Interviewer: What surface of the target does the binder cover?

Designer: A mostly helical face of the phage XkdN-like tail assembly chaperone (TAC) from Paenibacillus, where hydrophobic side chains lie among charged and polar ones. The design is a 63-residue minibinder.

Interviewer: The target sequence is: MASALQALLGASKDIKEEVNMKRLGVKFTIRPLSFEEIKRAGDQATIGDKLDDQLHNAAIIALGCVDPAFNDKSLREHYEATDSADCVIKALMPGEVTRLVGKILALSGYGKEEETIEDVKN

The starting binder is: QKKRPKFPPDSEEEVFYRAKYSLYKNRLRAYKAGELPEEAEEELREFAEKYGLEEEFEEFLRQ

Predicted starting complex, target first:
């Protein structure tokens, strides 16, 4: 008989999702982000009191995309990127970015209402 | 129509909202660029209505 305690003791937060990238013909692998990681991405993207929404999305992907790793040296050199978030911006199409961010946030448990709408309609 | 919720700074709610808002703005840009299907407009409008962003949403569409 499984109890809630036993279920939690055996649980893993090492959850990953594969996302099919049609243009590239490969699958990316994403993971959930913690509250602290999402906060850091937003803080990194805030200049003064203004949030840079493009940089925010890129920072979320740079943290949440396990494969490819956007901090990979060869990838950053290829795109002449200054860091992993810049690499995301230079490597991916805007629609690819928004789709990945949506899935990362849903996997992190932060967008259940948005996840339902997006999953059904997209 | 709803107004933008006021959340404490650095709260979980504010962190969530910032991430959702950033996604919304970038999806709106992608939609205007023809990179999202027509159905996305309804989703974007629903977000705008939920968070009191209707004026900026309609203004962006008029551009």
């Amino acid at each position: 008989m499984a109890s809630a305690l036993q279920a939690l003791l055996g649980a893993s937060k090492d959850i990953k999702e594969e996302v099919n990238m049609k243009r590239l013909g490969v699958k990316f692998t994403i993971r959930p982000l913690s509250f602290e990681e999402i906060k850091r991405a937003g803080d990194q993207a805030t200049i003064g009191d203004k949030l840079d929404d493009q940089l925010h999305n890129a920072a979320i992907i740079a943290l949440g995309c396990v494969d490819p790793a956007f901090n990979d040296k060869s990838l950053r050199e290829h795109y002449e990127a200054t860091d992993s978030a810049d690499c995301v911006i230079k490597a991916l199409m805007p629609g690819e970015v928004t789709r990945l961010v949506g899935k990362i946030l849903a996997l992190s448990g932060y967008g259940k209402e948005e996840e339902t709408i997006e999953d059904v309609k997209n | 129509q709803k107004k933008r919720p006021k959340f404490p700074p650095d709260s979980e709610e504010e962190v969530f909202y910032r991430a959702k808002y950033s996604l919304y703005k970038n999806r709106l840009r992608a939609y205007k660029a023809g990179e999202l299907p027509e159905e996305a407009e309804e989703e974007l409008r629903e977000f705008a209505e939920k968070y009191g962003l209707e004026e900026e949403f309609e203004e962006f569409l008029r551009q």

How do they meet, and how is a substitution judged?

Designer: Structures and binding effects alike are computed, not measured, with a model scoring each interface. The binder's first helix lays Val15, Phe16, Ala19 and Leu23 against target residues including Ile38, Tyr110, Leu105 and Val101. Binder Ser22 and Asn26 add hydrogen bonds.

Interviewer: What does K50R do in the second helix?

Designer: It scores about the same as the start. Binder Lys50 has no steady partner, whereas arginine touches target Glu114, and binder Lys20 gains a salt bridge to target Glu113. These contacts bring no clear predicted benefit, so it is not kept.

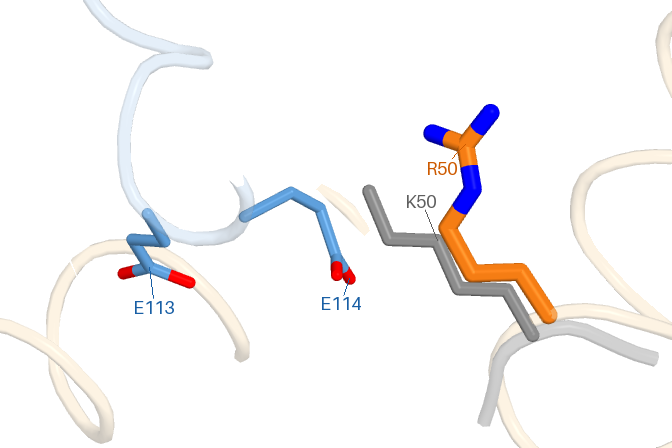
K50R beside target Glu113 and Glu114, with the old side chain gray, the new one orange and target residues blue. Throughout, dashed lines are the polar contacts of just the one model drawn; only those that persist from model to model count as bonds in the text.

Interviewer: And E12A, F16Y and E35A together?

Designer: The calculation is indifferent. Binder Ala12 still meets target Phe35, and Tyr16 reaches it as well as target Tyr110. Binder Ala35 loses the glutamate's contacts with target Pro94 and Gly95, and the binder shifts. Gains and losses may cancel.

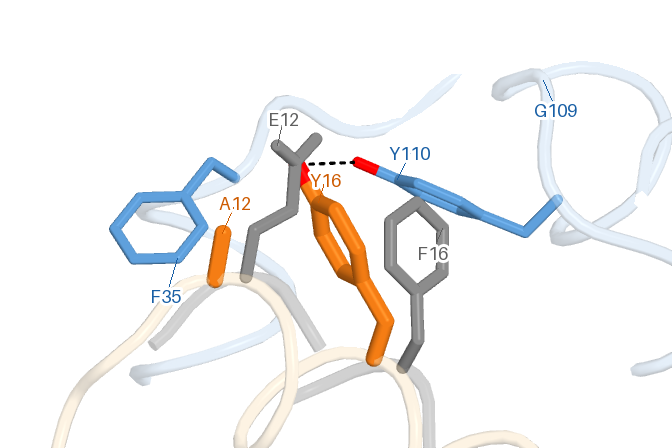
F16Y and E12A near target Phe35 and Tyr110.

Interviewer: How about N26I with E46D?

Designer: That mutant is inferior by the score. Binder Asn26 hydrogen-bonds to target Asn57 and the Asp53 backbone, which isoleucine's side chain cannot do, and binder Arg18 loses its salt bridge too. Position 46 has no steady target contact, making N26I the likelier cause.

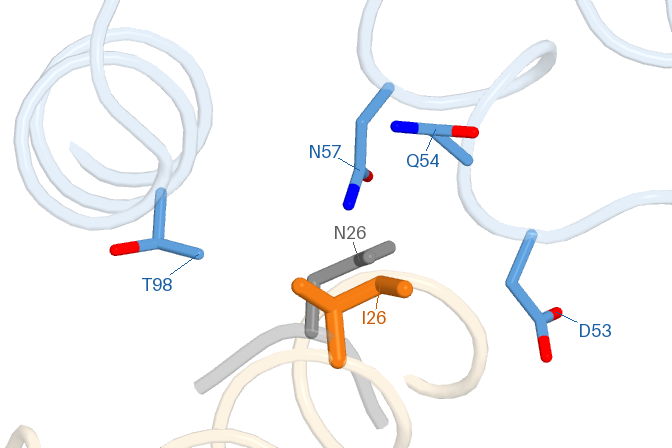
N26I among target Asp53, Asn57 and Thr98.

Interviewer: What about R18L, in the first helix?

Designer: The score hardly moves. Arginine forms a salt bridge with target Asp43 and a hydrogen bond to the Lys39 backbone, while leucine only grazes target Leu51 and His56. Those polar links seem dispensable, perhaps because water competes for them.

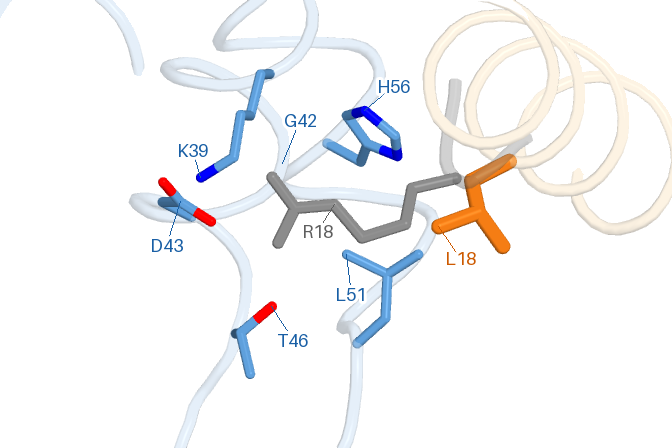
R18L with target Lys39, Asp43, Leu51 and His56.

Interviewer: Suppose D10N, V15I and S22I are combined.

Designer: The calculation strongly disfavors them, and the binder has no reliable placement. Originally, binder Asp10 pairs with target Lys39, Val15 nestles against target Phe35 and Ile38, and Ser22 hydrogen-bonds to target His56. Added bulk or lost polar bonds could each be responsible.

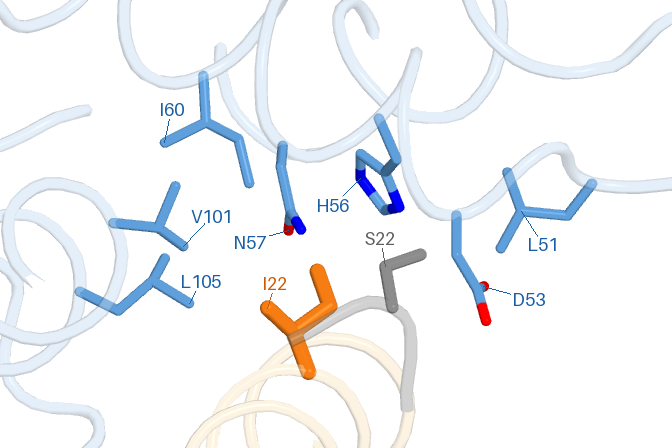
S22I near target Asp53, His56 and Asn57.

Interviewer: What happens with V15T, R18L and K50R?

Designer: This mutant is far inferior by the score, with no trustworthy docking arrangement. R18L and K50R are each neutral alone, so suspicion falls on V15T. Threonine resembles valine in shape but would bring a hydroxyl against hydrophobic target Phe35 and Ile38.

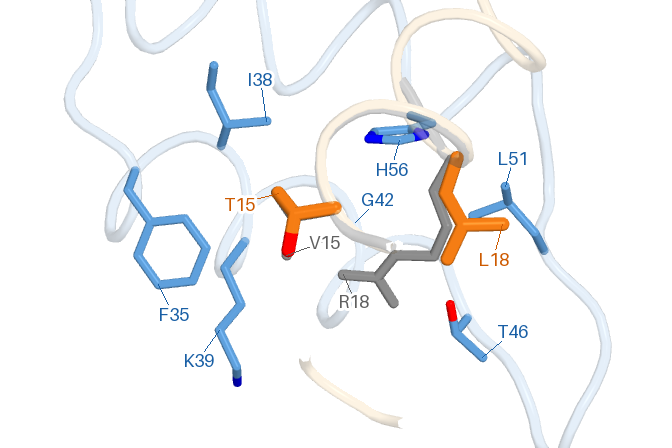
R18L and V15T laid onto the earlier design's pose, near target Phe35, Ile38 and Leu51.

Interviewer: And the two tyrosines, F16Y and K50Y?

Designer: They are neither favored nor disfavored. Binder Tyr16 rests on target Tyr110 as phenylalanine does. Binder Tyr50 reaches target Ile117, while binder Glu35 loses its hydrogen bond to the target backbone.

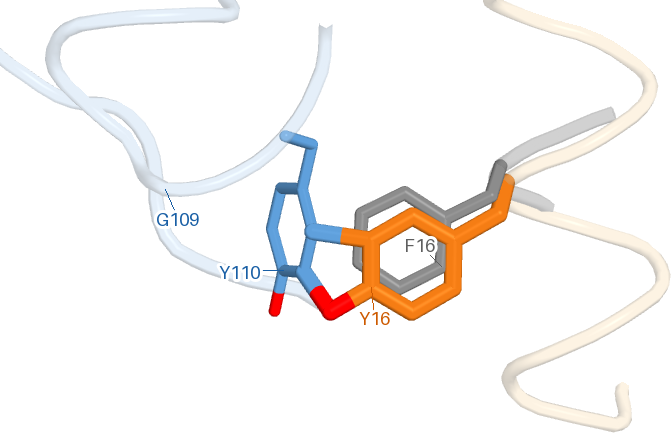
F16Y beside target Gly109 and Tyr110.

Interviewer: How does R18N with E42L fare?

Designer: About level with the start, which remains the best design so far. Binder Asn18 keeps only the contact with target Leu51, and binder position 42 has no steady partner either way. Again, the arginine looks replaceable.

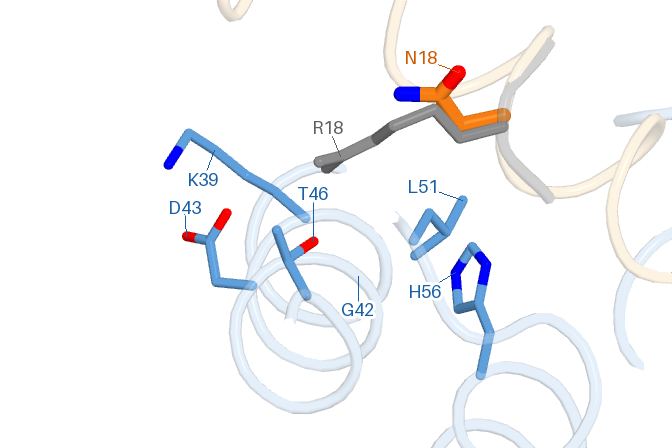
R18N with target Lys39, Asp43 and Leu51.

Interviewer: What of F16L, L23K and K25P?

Designer: They are heavily disfavored by the calculation, and the complex becomes uncertain. Lysine puts a charge where binder Leu23 meets target Thr98 and Val101, proline can disrupt the helix, and Leu16 removes the ring against target Tyr110. Their effects cannot be separated.

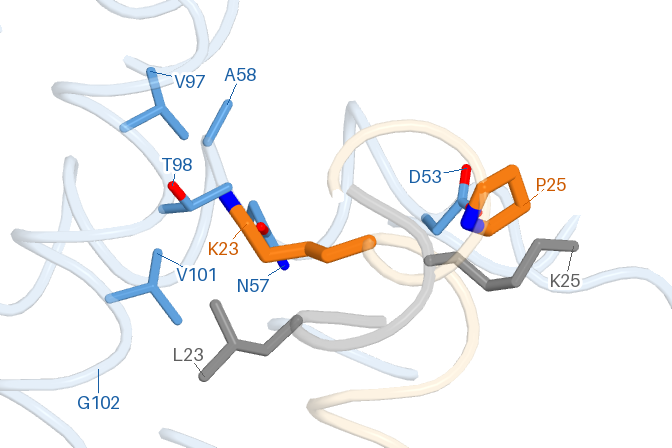
L23K and K25P laid onto the earlier design's pose, near target Asp53, Thr98 and Val101.

Interviewer: What does D10G with F16I give?

Designer: A mutant superior by the score, which becomes the best design so far. Binder Ile16 keeps target Tyr110 and adds Ile38, so its branched shape may fit this hydrophobic patch better. In the binder's loop, Gly10 gives up a salt bridge to target Lys39 but removes a negative charge near target Asp43. Binder Glu12 also settles against target Tyr110. Either substitution could contribute.

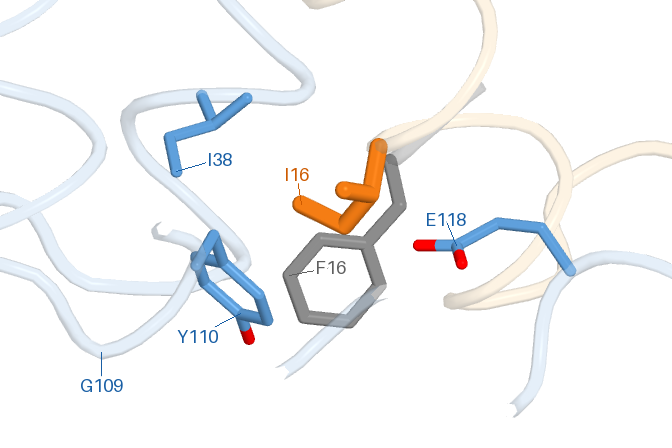
F16I near target Ile38 and Tyr110.

Interviewer: From there, what about G10D and R18H?

Designer: The score is essentially unchanged, so neither is kept. Restored binder Asp10 touches target Lys39, and His18 trades arginine's hydrogen bonds to target Gly42 and Thr46 for contact with Leu51. This hints that Gly10 matters less than Ile16, though R18H clouds the comparison.

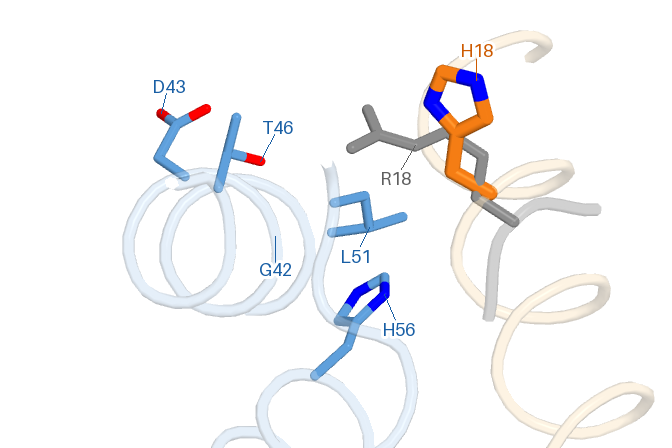
R18H with target Gly42, Thr46 and Leu51.

Interviewer: And A19W with S22H?

Designer: The calculation disfavors the pair sharply and finds no dependable pose. Binder Ala19 sits against target Leu105, and Ser22 against target Asp53 and His56. Large rings probably cannot fit where the helix approaches so closely.

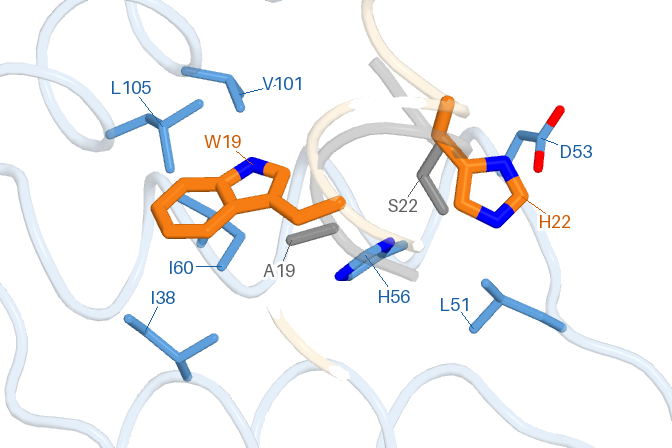
A19W and S22H among target Asp53, His56 and Leu105.

Interviewer: How do I16F and K25Q compare?

Designer: They are far inferior by the score. Binder Phe16 still touches target Ile38 and Tyr110, and Gln25 still touches target Asp53, but the binder shifts and its Glu12 loses hold of target Tyr110. The ring may displace the helix, or the lost positive charge near the aspartate may matter.

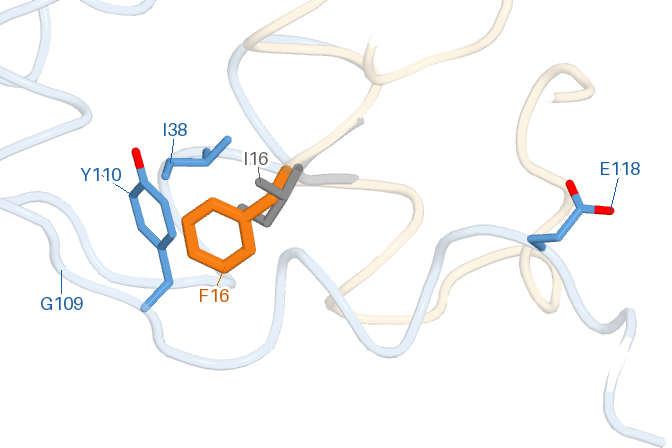
I16F near target Ile38 and Tyr110.

Interviewer: What about V15I, L23A and N26D?

Designer: Strongly disfavored, with no convincing placement. Alanine would shrink the contact with target Val101, aspartate would bring like charge toward target Asp53, and isoleucine might crowd target Phe35 and Ile38. All are plausible causes, but none is isolated.

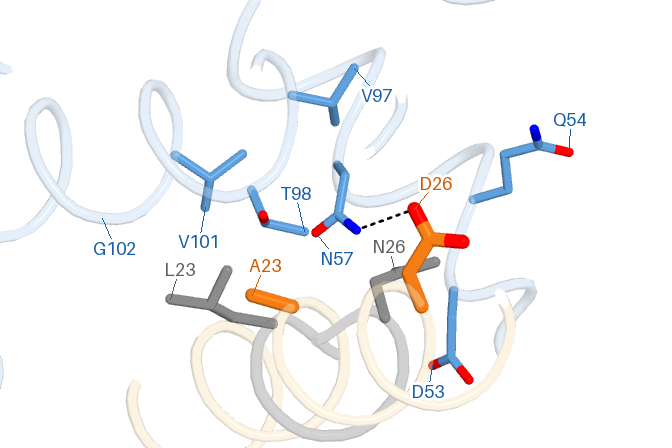
N26D and L23A near target Asp53, Asn57, Thr98 and Val101.

Interviewer: What does K20H do alone?

Designer: It is favored by the calculation and carried forward. Binder Lys20 leans on target Tyr110, whereas histidine hydrogen-bonds to that residue's backbone and lies against target Leu105. A compact polar ring seems to suit both jobs. Further along, binder Asn26 trades its hydrogen bonds to target Asp53 and Asn57 for one to the Pro94 backbone, and the backbone of binder Ser22 picks up target Asn57.

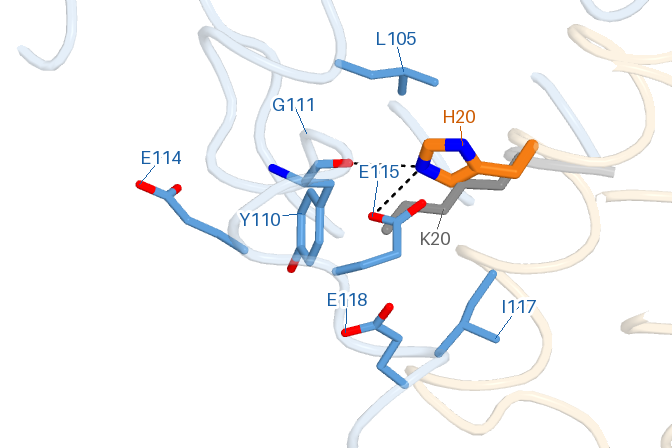
K20H beside target Leu105, Tyr110 and Gly111.

Interviewer: And R18L, R27K and K50R on that design?

Designer: The mutant is superior by the score, and all three are kept. Binder Lys50, by now paired with target Glu118, becomes an arginine bridging target Glu113 and Glu114. Binder Leu18 retains target Leu51 but loses a hydrogen bond to Thr46, and binder Lys27 touches target Thr98 as arginine does. The broad charged tip of Arg50 may suit the acidic pair, but K50R and R18L are each neutral in the starting design, so the credit stays with the set.

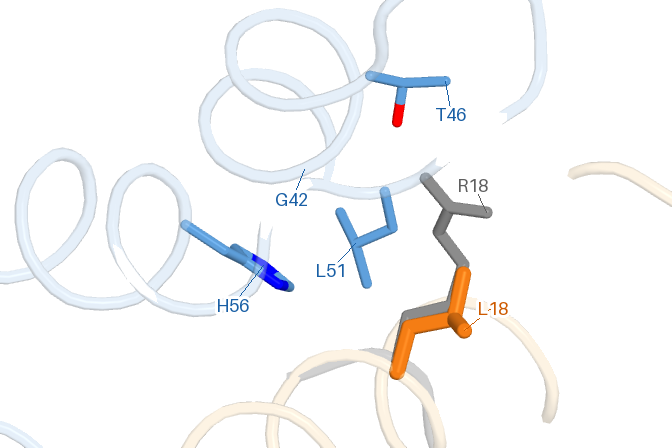
R18L with target Thr46, Leu51 and His56.

Interviewer: What happens with F47R, in the second helix?

Designer: The calculation disfavors it by a wide margin. Binder Phe47 lies against target Glu113, while arginine only brushes target Thr116. Binder Pro5, Phe7 and Glu12 also lose target Val120, Ile117 and Thr116, respectively. The ring may help seat the target's C-terminal stretch in a way a positive charge cannot.

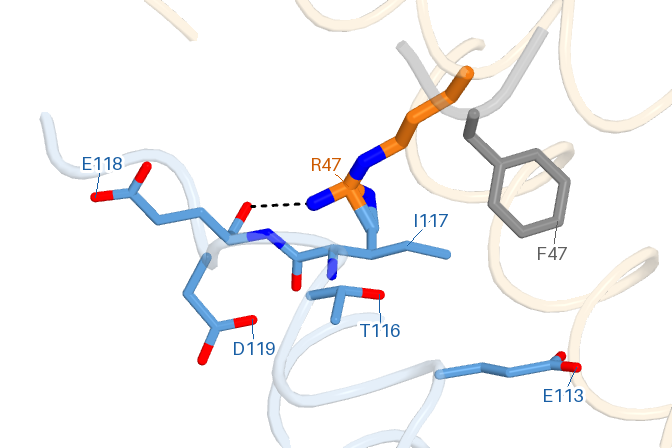
F47R near target Glu113, Thr116 and Ile117.

Interviewer: Which design is best overall?

Designer: The one carrying D10G, F16I, R18L, K20H, R27K and K50R. It is far superior to the start by the score, and its interface is confidently predicted.

Its sequence is: QKKRPKFPPGSEEEVIYLAHYSLYKNKLRAYKAGELPEEAEEELREFAERYGLEEEFEEFLRQ

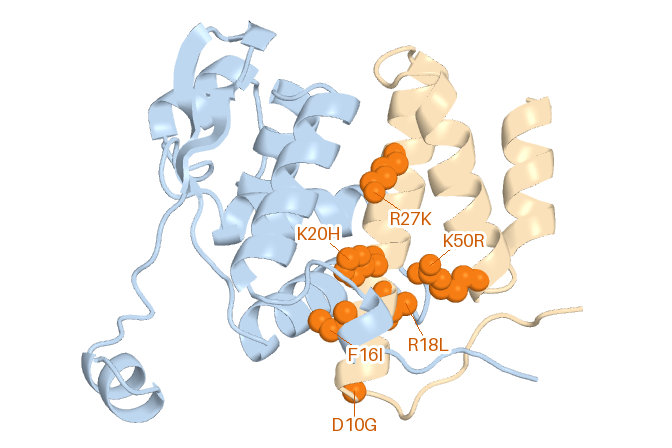
The final complex, with the target pale blue, the binder pale orange and side chains that differ from the start as orange spheres.

Interviewer: So what does this target want from a binder?

Designer: The predictions favor a helix with a closely fitted hydrophobic face: binder Val15 and Ile16 against target Phe35, Ile38 and Tyr110, small Ala19 against target Leu105, and Leu23 against target Val101. Beside it they favor compact hydrogen-bonding residues, binder His20, Ser22 and Asn26. On the second helix, they favor aromatic Phe47 and positive Arg50 facing the target's acidic C-terminal stretch. His20 and Phe47 have the clearest support, since the others rest on combined substitutions.

Binder position 18 tolerates varied side chains. The predictions argue against arginine at 47 and, less directly, against bulk at 19 and 22, polarity at 15, charge or truncation at 23, proline within the helix, and a hydrophobic or acidic residue at 26.